User: The target is a cyclophilin-like domain-containing protein from Ruminococcus, possibly just one domain of it: MAYEAHLTRADLWVYDKEPITFDEVKALTLPDGFEAVENCTFSDGAVSISLGKCAVYTRPDGVKNFLIFGNGAPSFKILSEEDAKPFIKLAELLGAKVQGDDGEIYTHEGVQWE

The starting binder is a nanobody: DVQLVESGGGVVQPGGSLRLSCVASGYSVSSYGTGWYRQAPGKEREKVAHINRLGFTAYADSAKGRFTISRDESKNTVYLQMNSLRPEDTAAYYCRADDIKMELEYWGQGTLVTVSS

Co-folded model of the target and the binder:
């Protein structure tokens, strides 16, 4: 099962009633590695799937992660604390935090519970 | 039926150690986040430590460097190892499992920790 983290200004991402929008992100001078994409696609070489609007982060080694907009607070898949670091930078520009599915907060100082 | 049972509390001298256990039944501990909370007499319940479904841990400032939360899936148990205990750590300690998406929460009954000379 995929574990996600959310960019939110709310106390809990699940109750976010004023979610960050794609247009807000598009208007930023984005941190290095990010691109706002209107018609984001994922391809595995044989099939292309439309993800709609997203902010794509590309690591220096070429691996991509996708911030997806549409259902409440925008979210990205997280497999390690390292995956959160570029999104912490993006969240700061938006006055927001990065909150995992279980409510923990990812910060430059590490994972926090409050 | 979901149930959480804490154990391992007791009386210990300052500087001592205790290991609390939170044994879950009715679900797998890897399916929910689990937190430890504490409440001293006359005080508000406060967060102590958390482990998420992926095993990432986070601590309150009062616990960092002294307490360690861990999970043993084979025993369906979450632990809180408390080292360098101080009198101000005296409290009832509770474990909590939740699923924020499903708006579910479950609490244990608590286990008492007393740190005194």
């Amino acid at each position: 099962m995929a574990y996600e983290a959310h960019l939110t200004r709310a106390d809990l991402w699940v109750y976010d009633k004023e979610p960050i929008t794609f247009d807000e992100v598009k208007a930023l001078t984005l941190p290095d590695g990010f691109e706002a994409v209107e018609n984001c696609t994922f391809s595995d070489g044989a099939v292309s799937i439309s993800l709609g609007k997203c902010a794509v982060y590309t690591r220096p080694d070429g691996v991509k992660n996708f911030l997806i907009f549409g259902n409440g607070a925008p979210s990205f898949k997280i497999l390690s604390e390292e995956d959160a670091k570029p999104f912490i930078k993006l969240a700061e520009l938006l006055g927001a935090k990065v909150q995992g599915d279980d409510g923990e907060i990812y910060t430059h100082e590490g994972v926090q519970w409050e | 039926d979901v149930q959480l049972v804490e154990s391992g509390g007791g009386v210990v001298q300052p500087g001592g150690s205790l290991r609390l256990s939170c044994v879950a039944s009715g679900y797998s501990v890897s399916s929910y986040g689990t937190g430890w909370y504490r409440q001293a007499p006359g005080k508000e319940r406060e967060k102590v430590a958390h482990i998420n479904r992926l095993g990432f841990t986070a601590y309150a400032d009062s616990a960092k460097g002294r307490f360690t939360i861990s999970r043993d899936e084979s025993k369906n148990t979450v632990y809180l190892q408390m080292n360098s205990l101080r009198p101000e750590d005296t409290a009832a300690y509770y474990c909590r499992a939740d699923d924020i998406k499903m708006e579910l929460e479950y609490w244990g009954q608590g286990t008492l920790v007393t740190v005194s000379s």

Where is the site?

Model: It includes the target's Gly103, Glu104 and Tyr106 in strands, and loop residues 3, 12–14, 78–80, 101–102 and 111–114. Numbering is sequential along each chain, not by an antibody scheme. All structures and binding effects here are computed from modelled interfaces, not measured. The starting binder has no reliable placement on the target.

User: Does changing the binder's arginine 53 to methionine and phenylalanine 56 to glutamate give tighter binding?

Model: No, it is predicted to bind less tightly. CDR2 loses a positive charge and gains a negative one, perhaps unhelpful against an acidic target, but neither design docks convincingly.

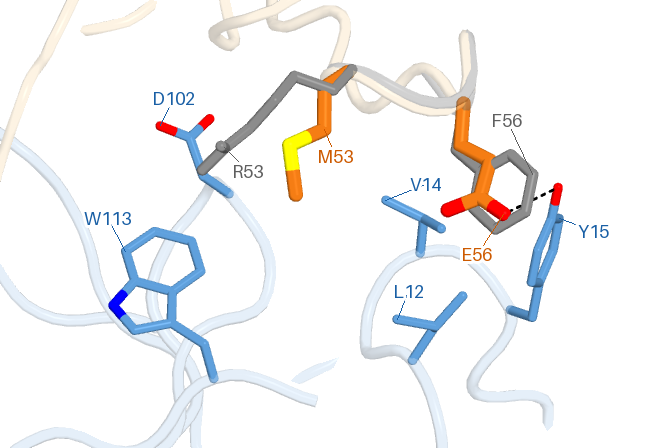
Arginine 53 to methionine and phenylalanine 56 to glutamate, old binder overlaid on the new pose, with old side chains gray, new ones orange and target residues, including Asp102 and Trp113, blue. In every panel, a dashed line is a polar contact in that particular model; only those that persist from model to model count as bonds in the text.

User: Rate serine 28 to threonine plus isoleucine 100 to proline for affinity.

Model: Null, most likely, by prediction. These CDR1 and CDR3 substitutions leave the pose uncertain, with no contacts to compare.

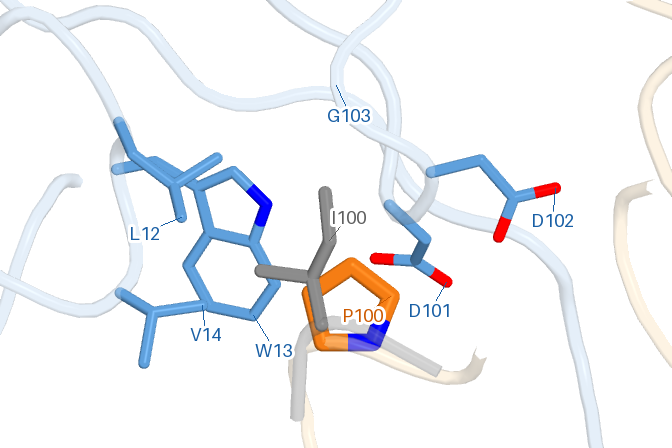
Isoleucine 100 to proline, with target Leu12, Trp13 and Val14.

User: Would asparagine 52 to arginine with leucine 54 to isoleucine bind less well than the running best?

Model: Yes, less well in the model. CDR2 gains a long charged side chain and a beta-branched one, but without a dependable pose the cause is unclear.

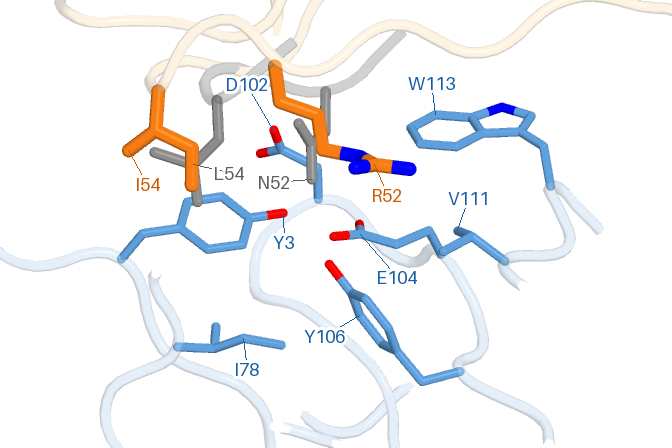
Asparagine 52 to arginine and leucine 54 to isoleucine, with target Tyr3 and Glu104.

User: Is binding better with leucine 54 to isoleucine, alanine 58 to serine and isoleucine 100 to serine?

Model: No, it is predicted to be worse. The serines make CDR2 and CDR3 more polar, though no trustworthy contacts link that to the loss.

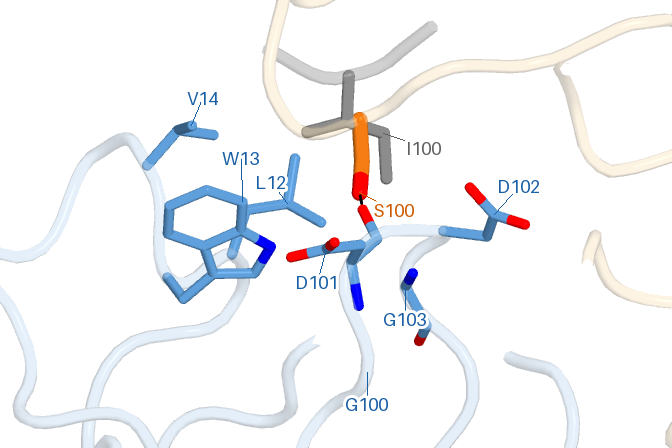
Isoleucine 100 to serine, with target Leu12, Val14 and Asp102.

User: Would I regret ordering asparagine 52 to lysine, phenylalanine 56 to glutamate and isoleucine 100 to phenylalanine?

Model: Probably; computed binding gets worse. Two charges enter CDR2 and a ring enters CDR3, while the placement stays unresolved.

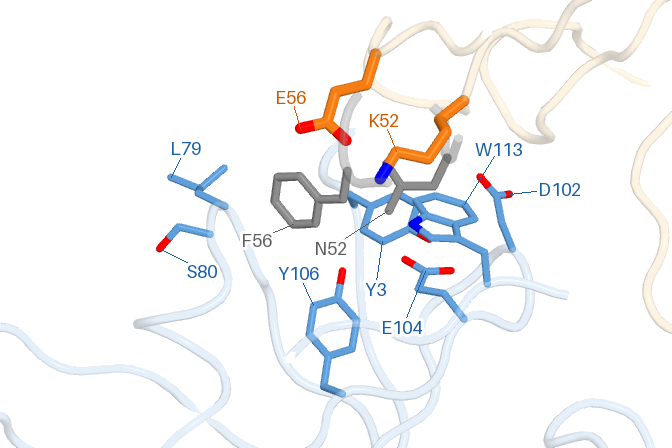
Asparagine 52 to lysine and phenylalanine 56 to glutamate, with target Glu104 and Tyr106.

User: Does histidine 50 to arginine with alanine 58 to serine bind more tightly?

Model: No, just as tightly, the model suggests. Adding a positive charge and a hydroxyl to CDR2 does not settle the pose.

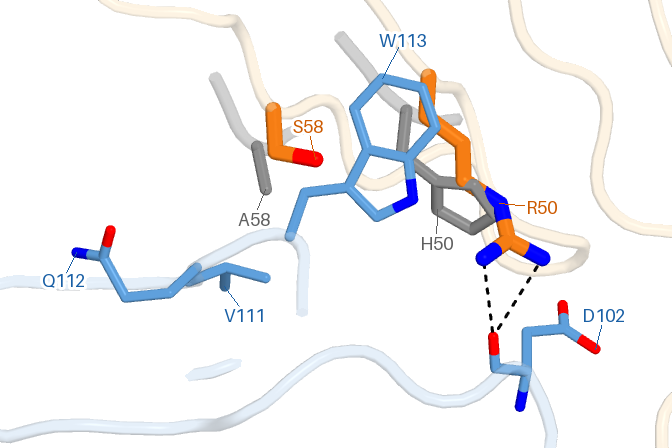
Histidine 50 to arginine and alanine 58 to serine, with target Asp102 and Trp113.

User: Rate asparagine 52 to leucine, arginine 53 to tyrosine and phenylalanine 56 to methionine.

Model: Most likely negative for predicted affinity. CDR2 trades an amide and a charge for more hydrophobic groups, with no reliable interface to explain the result.

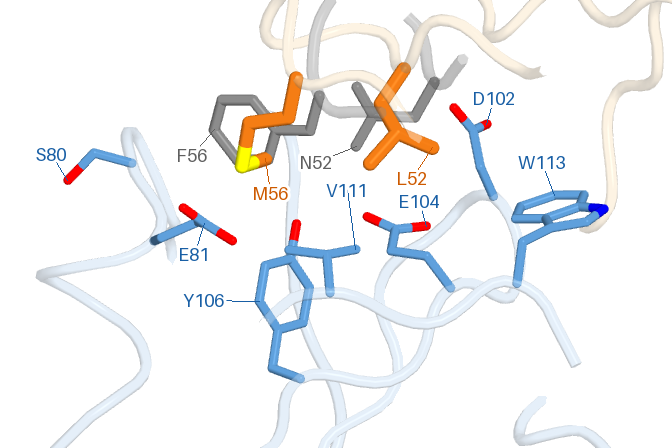
Asparagine 52 to leucine and phenylalanine 56 to methionine, with target Glu104 and Tyr106.

User: Would leucine 54 to phenylalanine with phenylalanine 56 to leucine bind less well?

Model: Yes, it is expected to. The swap preserves CDR2's composition, so the position of the ring may matter, but the docking is too uncertain to say.

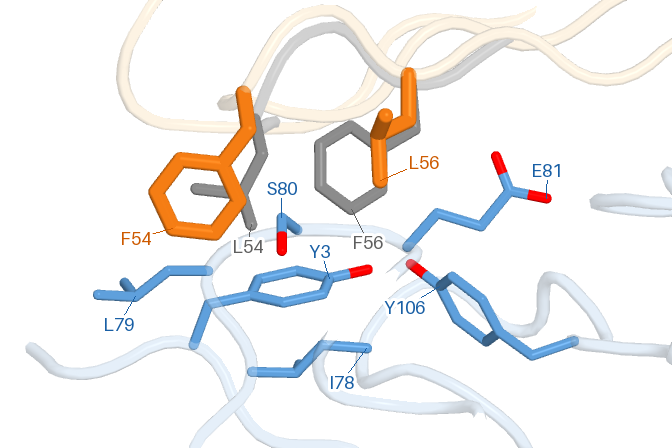
Leucine 54 to phenylalanine and phenylalanine 56 to leucine, with target Leu79 and Tyr106.

User: Is binding better with glycine 33 to serine and isoleucine 100 to threonine?

Model: No, worse by prediction. CDR1 and CDR3 each gain a hydroxyl, with no identifiable partner. The starting design remains the running best.

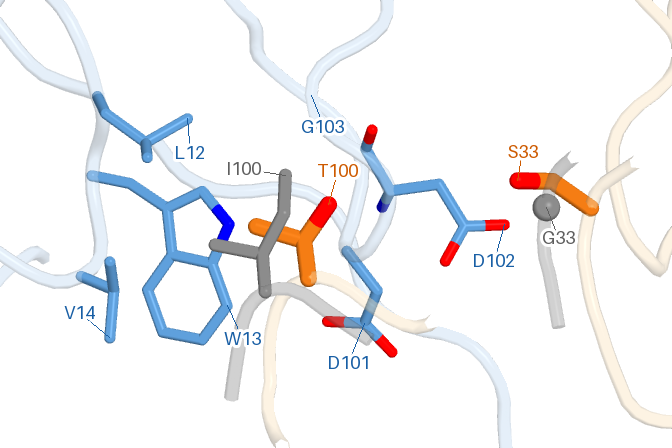
Glycine 33 to serine and isoleucine 100 to threonine, with target Val14 and Asp102.

User: Would I regret ordering glycine 33 to alanine with glycine 35 to glutamine?

Model: No, predicted binding improves greatly, and this becomes the running best. A defined pose emerges, with CDR1's Ala33 resting against target Asp102, while Gln35 makes no consistent contact. Replacing two flexible glycines may steady the binding face, though their contributions cannot be separated.

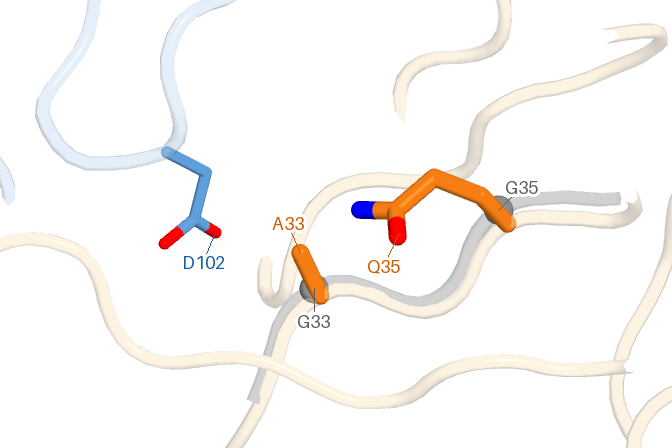
Glycine 33 to alanine and glycine 35 to glutamine, with target Asp102.

User: Does asparagine 52 to serine with isoleucine 100 to leucine bind more tightly than this running best?

Model: No, less tightly in the model. Binder Asn52 hydrogen-bonds to target Tyr3 and Glu104; the shorter serine loses both bonds, keeping only contact with Asp102. Leucine at 100 also stays against Asp102 but trades target Val14 for Leu12. The lost bonds are a plausible cause, despite a new contact between binder Phe56 and target Val111.

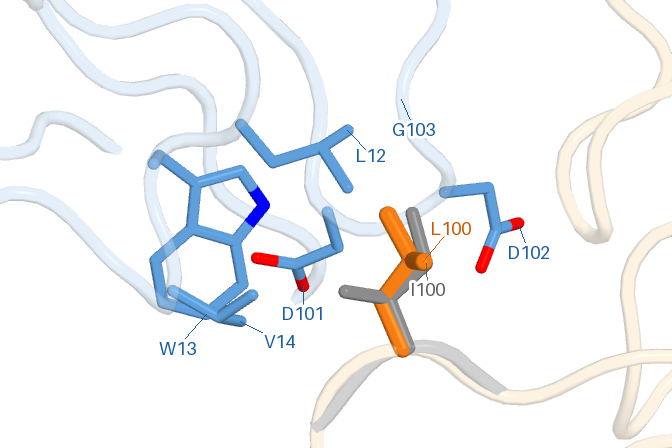
Isoleucine 100 to leucine, with target Leu12, Val14 and Asp102.

User: Rate alanine 33 to leucine plus alanine 58 to methionine.

Model: Strongly negative, the model indicates. Leu33 only grazes target Asp102, and Met58 meets Trp113 in place of alanine's partners, Val111 and Gln112. The pose shifts, making some new contacts but separating binder Lys47, His50 and Asn52 from target Trp113, Asp102 and Glu104, respectively. One or both positions probably lack room.

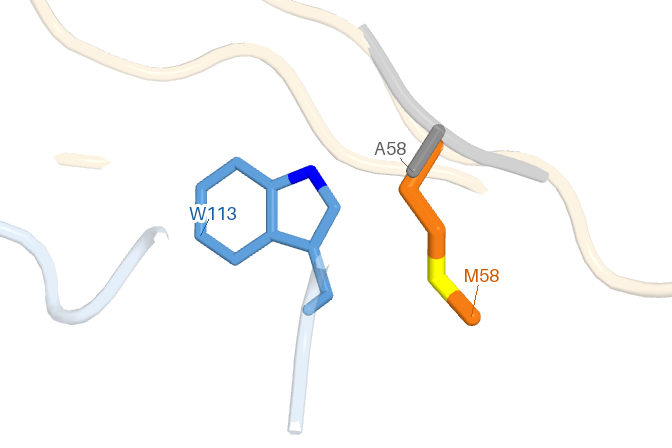
Alanine 58 to methionine, with target Trp113, the old binder overlaid on the new pose.

User: Would isoleucine 100 to asparagine with lysine 101 to leucine bind less well?

Model: Yes, far less well by prediction. Binder Ile100 lies against target Val14 and Asp102, and Lys101 against Trp13. The variant has no dependable pose, suggesting that this part of CDR3 helps anchor the nanobody.

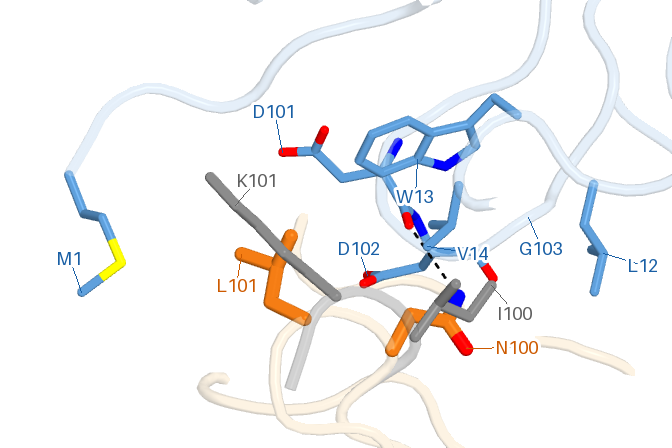
Isoleucine 100 to asparagine and lysine 101 to leucine, with target Trp13 and Val14.

User: Is binding better with aspartate 98 to histidine and glutamate 103 to glycine?

Model: Yes, it is modelled as better, and both CDR3 substitutions carry forward. His98 brushes target Asp102 where aspartate had no steady partner, while Gly103 gives up a hydrogen bond to target Tyr15. Binder Tyr37, Lys47 and Ile100 gain contacts with target Trp113, Glu114 and Trp13, respectively. Shedding two negative charges may ease the approach to this acidic surface.

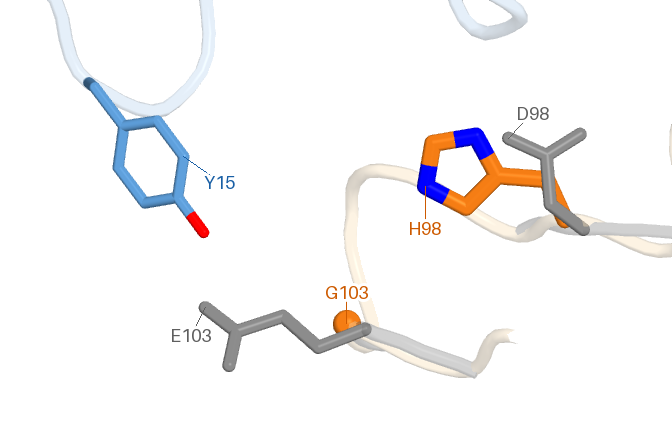
Aspartate 98 to histidine and glutamate 103 to glycine, with target Tyr15.

User: Would I regret ordering arginine 53 to isoleucine, phenylalanine 56 to leucine and alanine 58 to valine?

Model: Probably; predicted binding gets much worse. Ile53 keeps target Tyr3 but loses arginine's salt bridge and backbone hydrogen bond with Asp102. Leu56 keeps Tyr106 but drops Ser80, and Val58 keeps Val111 but drops Gln112 and Trp113. Binder His50 also loses its hydrogen bond to target Glu104. The polar network seems to unravel, though no single substitution can be blamed.

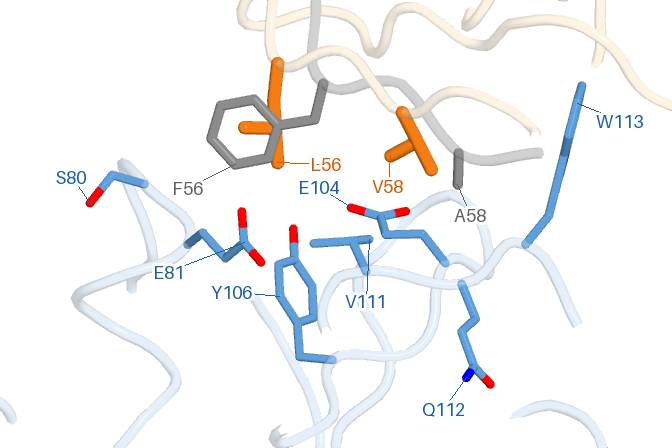
Phenylalanine 56 to leucine and alanine 58 to valine, with target Tyr106, Val111 and Trp113.

User: Does threonine 57 to valine with glycine 103 to leucine bind more tightly?

Model: No, about as tightly in the model, so neither is kept. Either residue at CDR2 position 57 only skims target Val111. Leu103 adds contact with target Tyr15, to no apparent benefit.

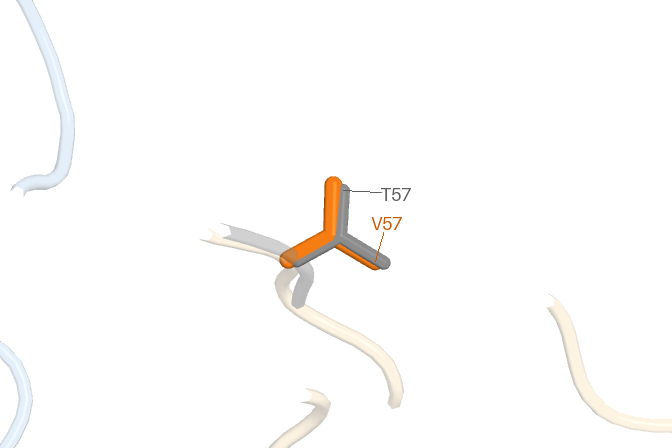
Threonine 57 to valine, with no target residue close enough to draw.

User: Rate phenylalanine 56 to valine, threonine 57 to valine and aspartate 99 to arginine.

Model: Positive, most likely, for predicted affinity; all three enter the running best. Val56 keeps target Tyr106 and exchanges Ser80 for Val111. Position 57 remains marginal, and CDR3 position 99 has no steady contact either way. Binder Asn52 gains a hydrogen bond to target Tyr106, Arg53 a salt bridge to Asp101, and Leu54 contact with Leu79. A smaller residue 56 may let CDR2 settle closer, and the charge reversal may suit the acidic target, but neither effect is isolated.

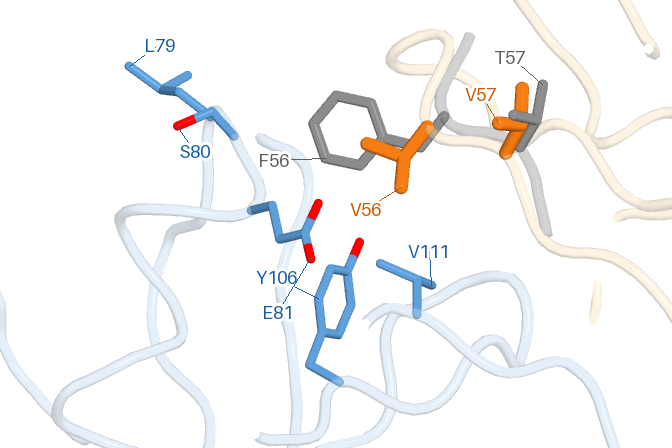
Phenylalanine 56 to valine and threonine 57 to valine, with target Tyr106 and Val111.

User: Would leucine 54 to methionine, valine 56 to threonine and isoleucine 100 to arginine bind less well?

Model: Yes, it is predicted to bind far less well. Met54 and Thr56 keep their predecessors' partners. Arg100 forms a salt bridge with target Asp101 but abandons isoleucine's contacts with Leu12, Trp13, Val14 and Asp102. That bridge plausibly cannot repay the lost hydrophobic packing.

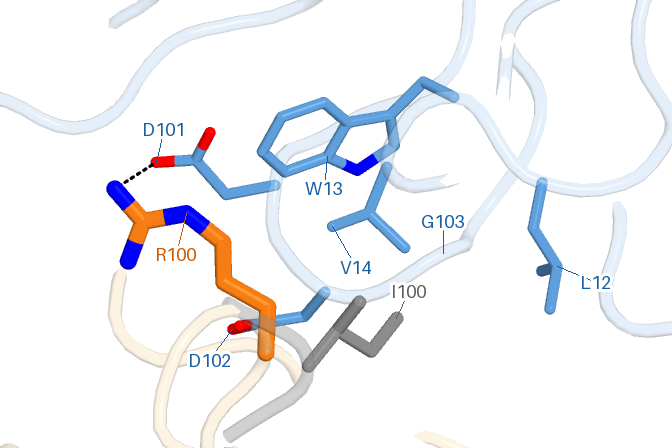
Isoleucine 100 to arginine, with target Leu12, Trp13, Val14 and Asp101.

User: Is binding better with alanine 33 to histidine and histidine 50 to valine?

Model: No, much worse by prediction. His33 adds a hydrogen bond to target Asp102, but Val50 keeps only Trp113, losing Asp102 and the hydrogen bond to Glu104. Binder Gln35 and Tyr37 leave target Trp113, and Lys47 leaves Glu114. Crowding at 33, the missing bond at 50, or both may be responsible.

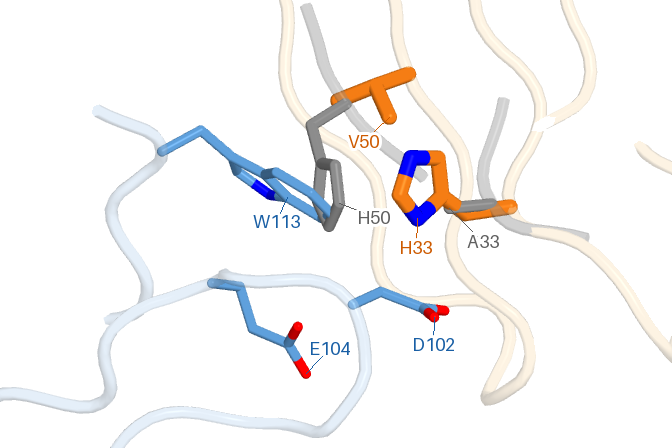
Alanine 33 to histidine and histidine 50 to valine, with target Asp102, Glu104 and Trp113.

User: Which design comes out best?

Model: The one carrying Ala33, Gln35, Val56, Val57, His98, Arg99 and Gly103. It has a confident modelled interface and is predicted to bind far better than the start: DVQLVESGGGVVQPGGSLRLSCVASGYSVSSYATQWYRQAPGKEREKVAHINRLGVVAYADSAKGRFTISRDESKNTVYLQMNSLRPEDTAAYYCRAHRIKMGLEYWGQGTLVTVSS

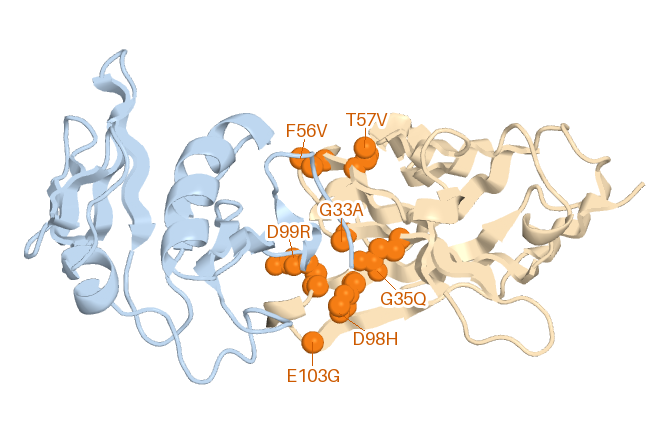
The final complex, target pale blue and binder pale orange, with side chains that differ from the start as orange spheres.

User: What does this target want from a binder?

Model: The predictions favor polar CDR2 side chains facing its acidic center. Binder His50 hydrogen-bonds to target Glu104, Asn52 bonds to Tyr3, Glu104 and Tyr106, and Arg53 forms salt bridges with Asp101 and Asp102.

Around these, they favor hydrophobic packing: binder Leu54 on target Tyr3 and Leu79, Val56 on Tyr106 and Val111, and Ile100 on Leu12, Trp13 and Val14, with Lys101 also against Trp13. Alanine fits at binder positions 33 and 58. Binder Gln35 and framework Tyr37 and Lys47 cover target Trp113, and Lys47 also hydrogen-bonds to Glu114's backbone.

Since substitutions always come in groups, the cautions are inferences. The predictions argue against bulk at 33 or 58, losing the polar bonds at 50, 52 and 53, polar replacements for Ile100, and acidic CDR3 side chains facing this already acidic target.